# Helical minibinder interfaces on a DUF427 protein

The target is a DUF427 domain-containing protein from Hyphomicrobiales, and the sequence used here may be just one domain of it. The site spans several strands and their adjoining loops, including a proline-rich stretch near the N-terminus.

Target sequence: MNAFAKIEVPPVEGAIRNPGNPHHFMVLKPVKGTVSIFRGEDLLARTTNALRLIEIGKTVYDPTLYIPAKDVVISLEEIDKNSQCPLKGQASYYEYEGEEIAWSYTEPYDFADGLKDHFSFWASKVWIEEGE

The starting minibinder has 83 residues and meets the site with two helices and the loop between them.

Starting binder: DEEDEEDEEDEEEIKYEAFQEFIENYDEILQEVKPKVFASLINSGPSVNTKRGAKSFLKQFRRQVKDEMEAYLLKLESEIAQQ

A model of the two together, with the target as the first chain:
Amino acid sequence: MNAFAKIEVPPVEGAIRNPGNPHHFMVLKPVKGTVSIFRGEDLLARTTNALRLIEIGKTVYDPTLYIPAKDVVISLEEIDKNSQCPLKGQASYYEYEGEEIAWSYTEPYDFADGLKDHFSFWASKVWIEEGE
Amino acid sequence: DEEDEEDEEDEEEIKYEAFQEFIENYDEILQEVKPKVFASLINSGPSVNTKRGAKSFLKQFRRQVKDEMEAYLLKLESEIAQQ
């Protein structure tokens, strides 16, 4: 028995929502300043146009940086690995020097199109510097 | 003036009933509270344009979920008292 009203979620401008679960949603926010991504001595990417993805499912997930593909300065090789997210779409995975280090939503849903042409890097495998 | 034992017993019974409903529905309530807090913080909380702001956002999310769960219990008490 549930005698209380459902909790109302305030509207969020620009929210990207899972159509199958309205409590599963994200926002993409521009990152202020320069983002540089390194692996060892190699610069992998540098941009002033990074996005930070903030997503809630069962809880808020760790924020993730998305880097415009044009600002990646090395060659990433696609590997035989894909995944599906009901909020974002289909992701492909990429290696650098034989190790998987990045992914990209190569087939994002129309409502998640802001992810198109961006890469995100595994935080455990790269060094990330954010300027302000 | 007459604040009697019936009024005190009614308050304790209301609190007990509200707590039992809260515990019984805890996971459902939590799943509604979290997106509310998230949305509120996106709209008016720390800017996530910076690394420092993003860290503050996560910290405030955890604190406000706790506060909202406590507020929800008080809301249940109020609603039961009106029955």

All structures and binding changes here are computed, not measured. Each step makes one or more swaps in the binder and is compared with the reference, the best design up to that point.

## The binder's loop and the target's strands

Step 1 is N49Q, and the predicted association with the target is disfavored relative to the reference. In the binder's loop, Asn49 hydrogen-bonds to the backbone of target Pro30 and pairs backbone to backbone with target Lys32. Glutamine keeps the amide but adds a carbon, which may fit poorly where the chains run so close. The variant has no reliable pose, so its contacts are unknown.

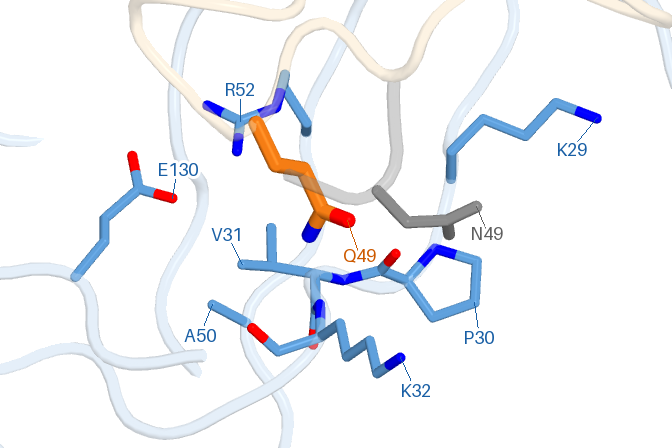
N49Q overlaid on the reference pose near target Pro30, Lys32 and Arg52, with the old side chain gray, the new one orange and target residues blue. In every panel, a dashed line is a polar contact in that particular model; the description keeps to bonds found in a majority of the models.

Step 2 combines E28L/I42V/F61Y, which is predicted to weaken binding. Binder Ile42 rests on target Val12 and Val27, and binder Phe61 on target Ile56 and Val60, while binder Glu28 has no lasting contact. Valine shortens one hydrophobic contact and tyrosine brings a hydroxyl to the other. Either could hurt, but the swaps come together and the docking is uncertain.

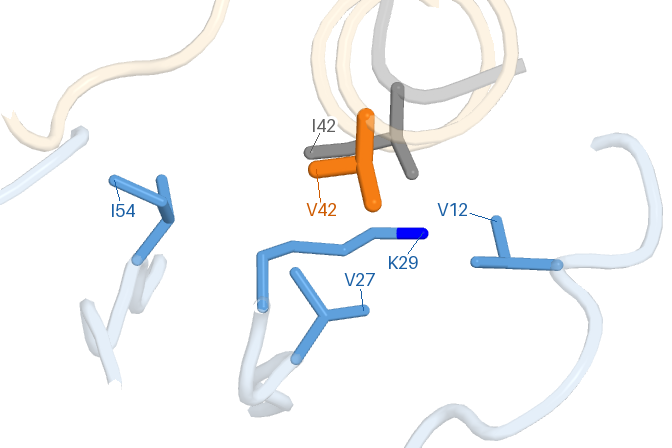
I42V overlaid on the reference pose, with target Val12, Val27, Lys29 and Ile54.

Step 3, K34Q/F38V/N49G, gives a weaker predicted binder than the reference, without a dependable pose. Binder Lys34 hydrogen-bonds to the backbone of target Lys58, and binder Phe38 lies across target Phe25, Ile54, Glu55, Ile56 and Val60. Valine cannot cover as much of that largely hydrophobic patch, making it a plausible cause. This step alone cannot separate it from the glutamine or from the glycine in the loop.

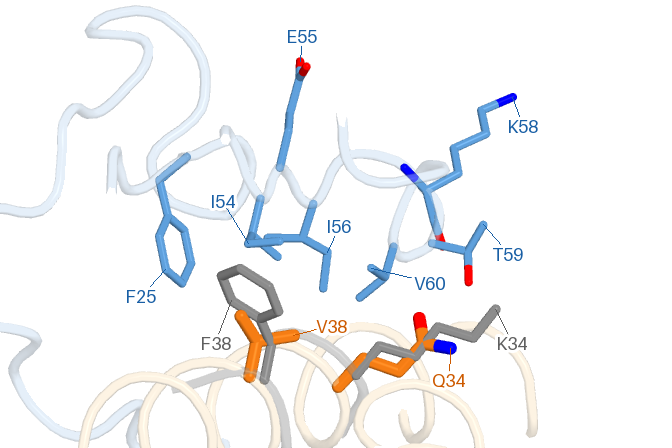
F38V and K34Q overlaid on the reference pose, with target Phe25, Ile54, Ile56, Lys58 and Val60.

## The start of helix 2 and the target's proline stretch

Step 4, K51W, reads as a non-event for predicted binding. Binder Lys51 only grazes target Arg52, Glu130 and Glu132, and tryptophan likewise just brushes Arg52 and Glu130. The large ring apparently finds no pocket at this charged edge. Elsewhere, binder Glu32 gains a hydrogen bond to target His23 and binder Val33 leaves target Ile7. The reference keeps its lysine.

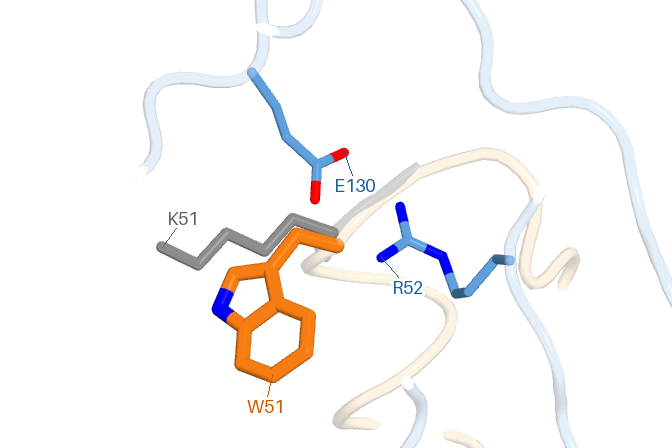
K51W beside target Arg52 and Glu130.

Step 5 tests E21M/A39V/A54Q, and the computed verdict is detrimental. Binder Ala39 sits against target Pro10 and binder Ala54 against target Arg52, whereas binder Glu21 merely skims target Ala3 and Phe4. Enlarging the alanines could crowd these close approaches, though no clear pose emerges and no single swap can be blamed.

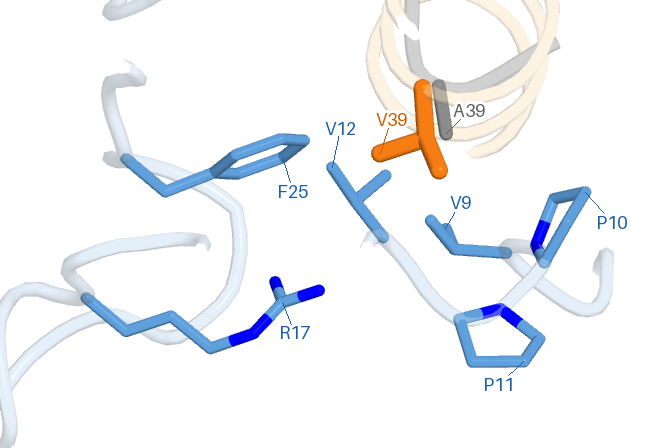
A39V overlaid on the reference pose, with target Val9, Pro10, Pro11, Val12 and Phe25.

In step 6, N43Y, the modelled association is less favorable than the reference's. Binder Asn43 hydrogen-bonds to the backbone of target Pro11, a job that suits a short amide. Tyrosine puts its polar group much farther out, on a bulky ring, and probably cannot make the same bond. Its placement remains unresolved.

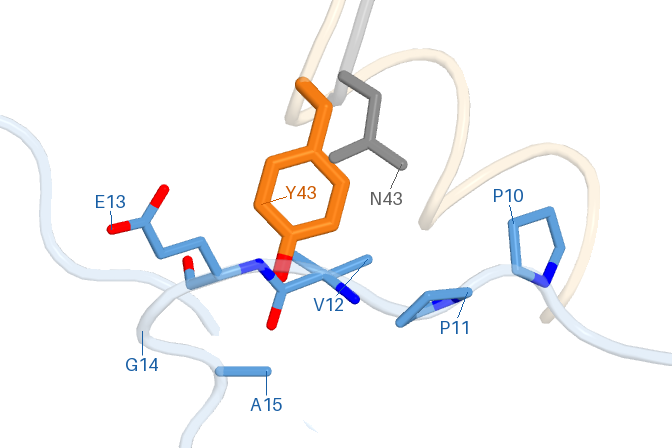
N43Y overlaid on the reference pose, with target Pro10, Pro11, Val12 and Glu13.

Step 7 is K51E, and its expected effect is to weaken binding. The variant's pose is uncertain, but the swap reverses a binder charge near target Glu130 and Glu132. Since neutral tryptophan is tolerated here, repulsion from the new acid is a likelier explanation than loss of the lysine's faint contacts.

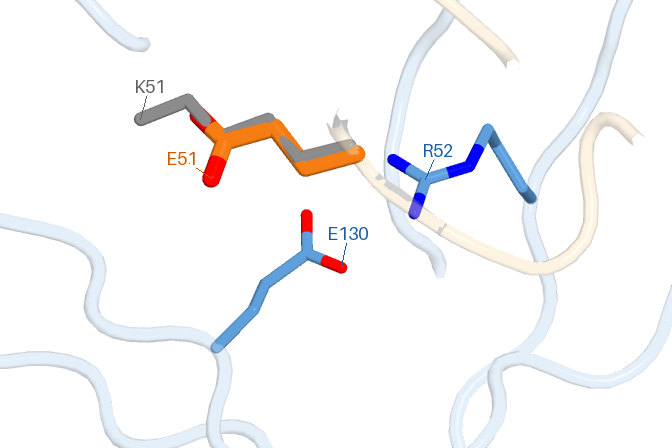
K51E beside target Arg52 and Glu130.

## The helix faces and the connecting loop

Step 8, V33A, yields a binder predicted to be weaker than the reference, with no settled pose. Binder Val33 leans on target Ile7, and alanine offers less hydrophobic surface. Yet that contact also disappears in step 4 at no apparent cost, so the contacts do not fully explain this result.

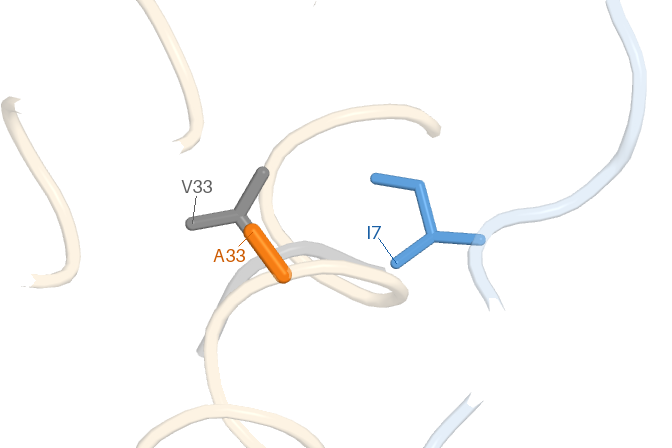
V33A overlaid on the reference pose, with target Ile7.

Step 9, F57H, comes out as a loss for predicted binding. Binder Phe57 packs against target Ile54, which binder Phe38 and Val48 also touch. Histidine keeps a ring, but a smaller and more polar one that is likely a poor partner in this hydrophobic cluster. There is no trustworthy pose to confirm that reading.

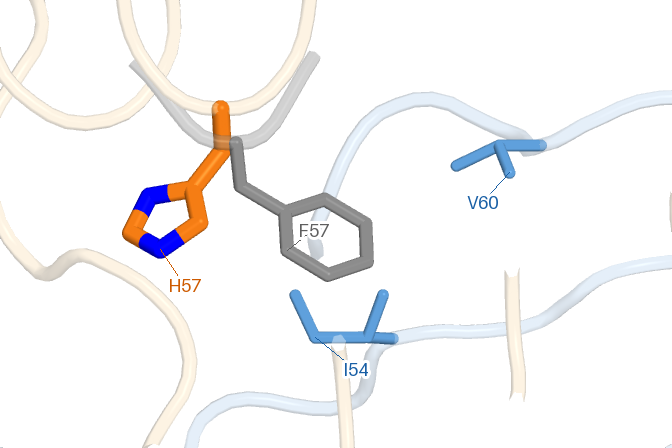
F57H overlaid on the reference pose, with target Ile54 and Val60.

For step 10, Q31L/A39S/N49M, the model's verdict is unfavorable. Binder Gln31 has only glancing contact with target His23 and Lys58. Serine puts a hydroxyl where the binder's Ala39 methyl meets target Pro10, and methionine removes the binder's Asn49 amide beside target Pro30. With three swaps and an ill-defined pose, the cause stays open.

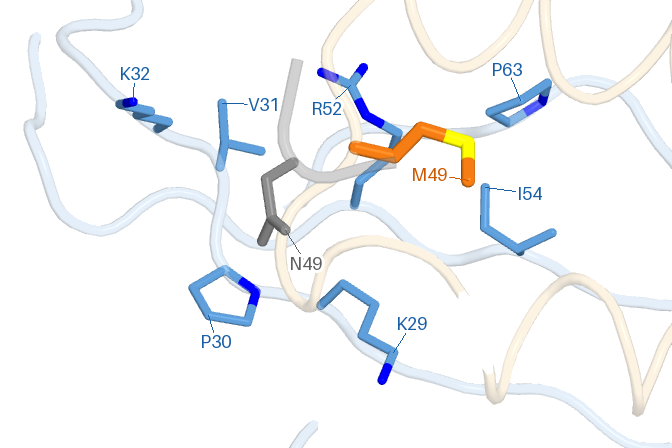
N49M overlaid on the reference pose, with target Lys29, Pro30, Lys32 and Arg52.

With N49E/K51D/E79F in step 11, the predicted association again falls below the reference's, and the variant cannot be placed reliably. Binder Glu79 has little to do with the target beyond brushing Phe4. The other swaps lengthen the loop residue beside target Pro30 and put an acid near target Glu130. They echo steps 1 and 7, although neither is isolated here.

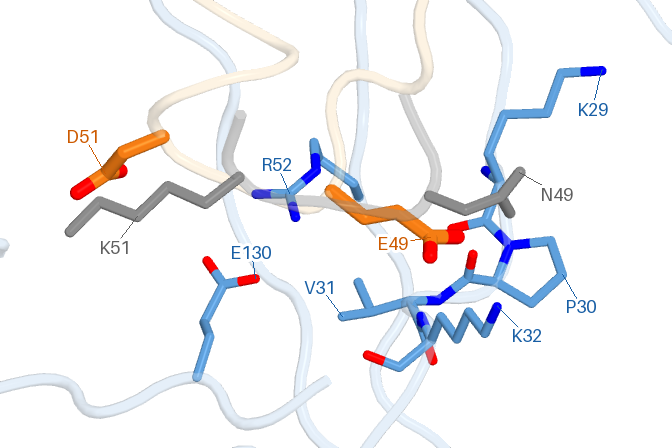
N49E and K51D overlaid on the reference pose, with target Pro30, Lys32, Arg52 and Glu130.

## Around target Lys32, Pro10 and Val60

Step 12 is S47D, which is predicted to strengthen binding. Binder Ser47 has no consistent contact, whereas Asp47 forms a salt bridge with target Lys32. This acid has a complementary charge within reach, and the pairing plausibly steadies the loop. Binder Asn49 now also packs against target Lys32, binder Lys34 against target Thr59, and binder Ile42 against target Ile54, while binder Val33 loses target Ile7. This variant becomes the reference.

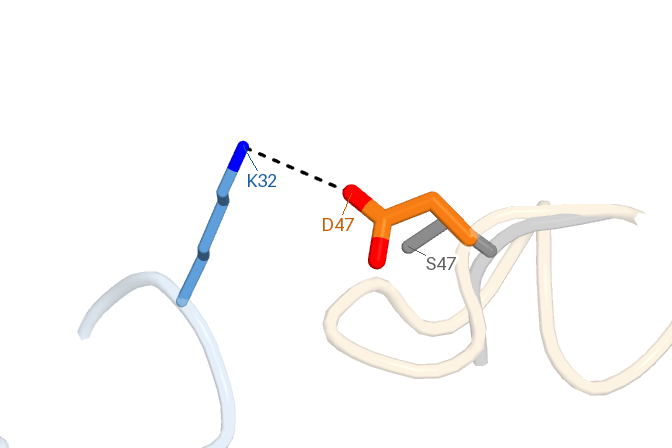
S47D beside target Lys32.

Step 13, A39M, makes a far weaker predicted binder than the new reference. This time the binder alanine facing target Pro10 is changed alone, and no credible pose results. The likely reason is that helix 1 lies too close to the proline to admit a long side chain. The earlier valine and serine variants are consistent with a snug nonpolar fit, though both carry other swaps.

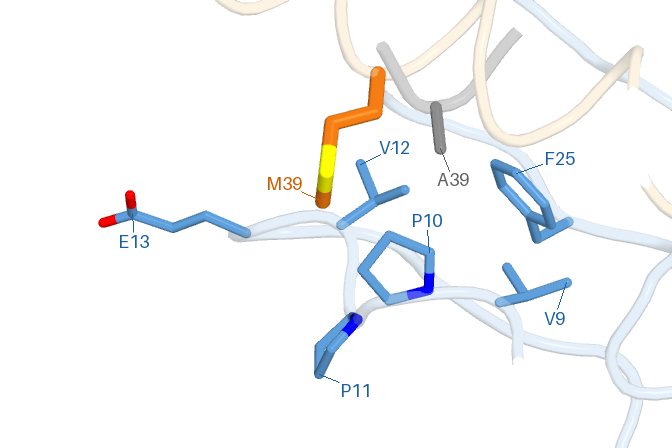
A39M with target Val9, Pro10, Pro11, Val12 and Phe25.

Step 14, R62Y, amounts to a large gain in predicted binding. Binder Arg62 makes no persistent contact, but Tyr62 packs onto target Val60, joining binder Phe38, Leu58 and Phe61. An aromatic ring suits this nonpolar surface better than a flexible charged chain, and it probably extends the existing cluster. Hydrogen bonds also appear from binder Glu32 to target His23 and from binder Tyr72 to the backbone of target Ala5. The reference now carries S47D/R62Y.

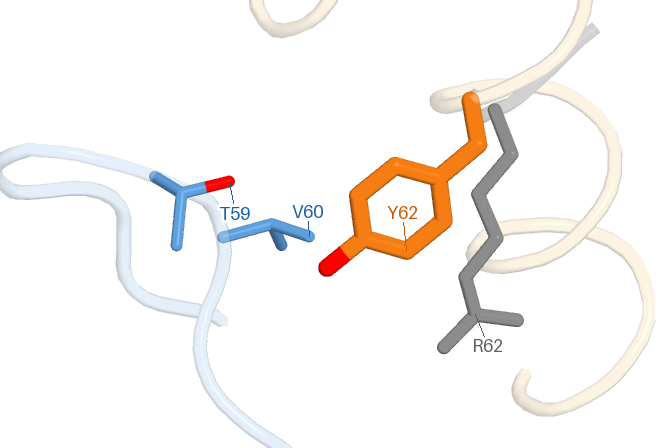
R62Y beside target Thr59 and Val60.

## Around target Thr59 and Arg52

Step 15 brings K34Q/N49G/K51R, and the computed verdict is beneficial. Binder Gln34 keeps the lysine's bond to the target Lys58 backbone and its packing on target Thr59, and adds a hydrogen bond to Thr59. Binder Gly49 gives up the asparagine's contacts with target Pro30 but retains the backbone pairing with target Lys32, which needs no side chain. Binder Arg51 lies against target Glu130, as the lysine does in the reference, and preserves the positive charge.

Elsewhere, the binder Gln31 backbone takes over from binder Glu32 in bonding to target His23, and the binder Thr50 backbone loses a bond to target Arg52. All three swaps enter the reference, with none individually credited. Two of them also appear in step 3, which points toward F38V as the problem there, although the background differs.

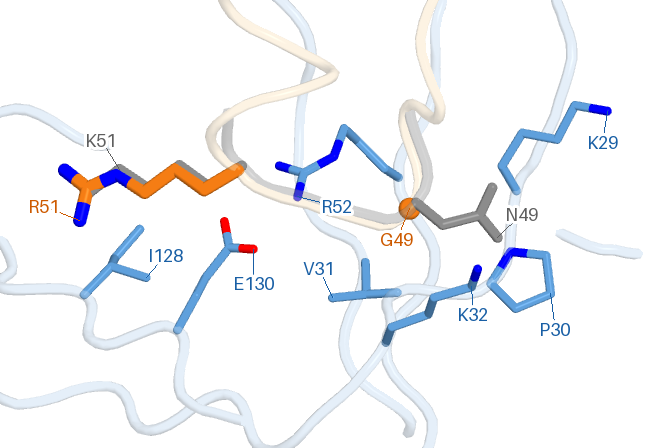
N49G and K51R with target Pro30, Lys32, Arg52 and Glu130.

For step 16, Q34E/R51K/A54S, the predicted association is strongly disfavored relative to the reference. The pose shifts, and none of the three binder positions holds its partners: 34 loses target Lys58 and Thr59, 51 loses target Glu130, and 54 loses target Arg52. Glutamate lacks glutamine's hydrogen-bond donor, and serine makes a close contact more polar, so either may contribute. Lysine at 51 is a less likely cause, since earlier references carry it.

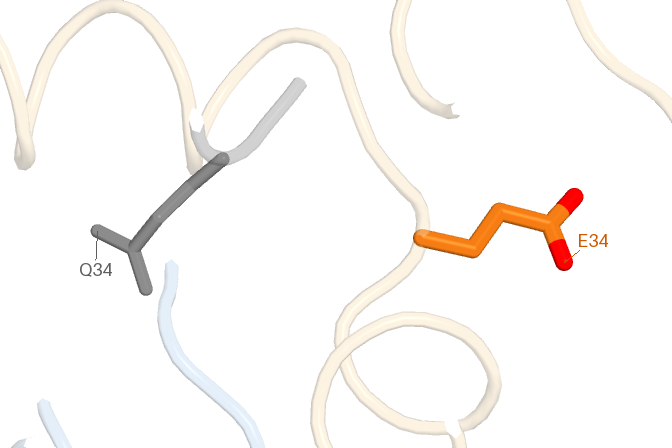
Q34E, with the reference binder overlaid on the variant's pose and no target residues drawn.

Step 17 is A54F, and it is predicted to weaken binding sharply. Binder Ala54 touches only target Arg52, while phenylalanine also reaches target Ile54 and Pro63. Binder Asn43 and Thr50 gain packing on target Val12 and Lys32, respectively. However, binder Ile42 comes off target Ile54, binder Leu58 comes off target Val60, and the binder Gln31 bond to target His23 is lost. The ring seems to act as a wedge, making its own contacts at the expense of the wider fit.

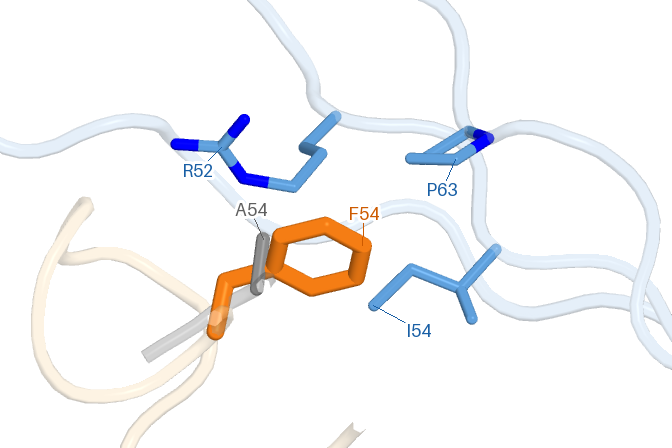
A54F with target Arg52, Ile54 and Pro63.

## The assembled interface

The best design is the reference from step 15, carrying K34Q/S47D/N49G/K51R/R62Y. It is predicted to bind far better than the starting binder, and its interface is modelled with confidence.

Final binder: DEEDEEDEEDEEEIKYEAFQEFIENYDEILQEVQPKVFASLINSGPDVGTRRGAKSFLKQFYRQVKDEMEAYLLKLESEIAQQ

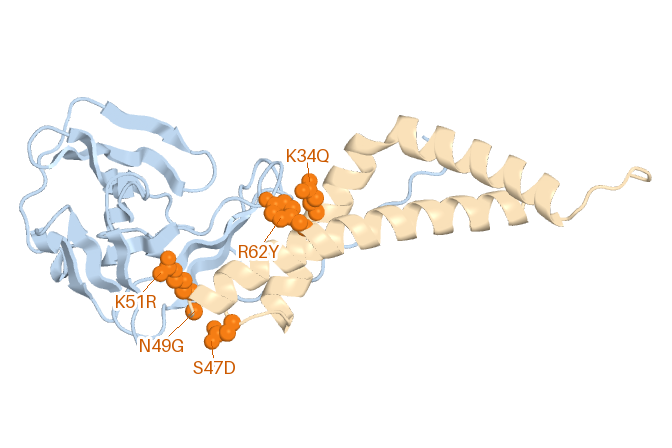
The whole final complex, with the target pale blue, the binder pale orange and the side chains that differ from the start as orange spheres.

## What this target wants

The predictions favor broad hydrophobic coverage of target Phe25, Val27, Ile54, Ile56 and Val60. Binder Phe38, Ile42, Val48, Phe57, Leu58, Phe61 and Tyr62 supply it. Single swaps support a nonpolar ring at 57 and an aromatic at 62, while the case for the others rests on contacts and combined swaps.

Around that core, they favor well-matched polar groups on the binder: an acid at 47 for target Lys32, a short amide at 43 for the target Pro11 backbone, and glutamine at 34, as part of a combination, for target Lys58 and Thr59. Binder position 49 pairs with target Lys32 through its backbone and accepts asparagine or glycine. Position 51 accommodates lysine, arginine or tryptophan near target Glu130.

The predictions argue against an acid at binder position 51, a longer side chain at 49, and trimming Val33 to alanine. The sharpest single-swap penalties come from adding bulk at binder positions 39 and 54, where alanine is favored against target Pro10 and Arg52.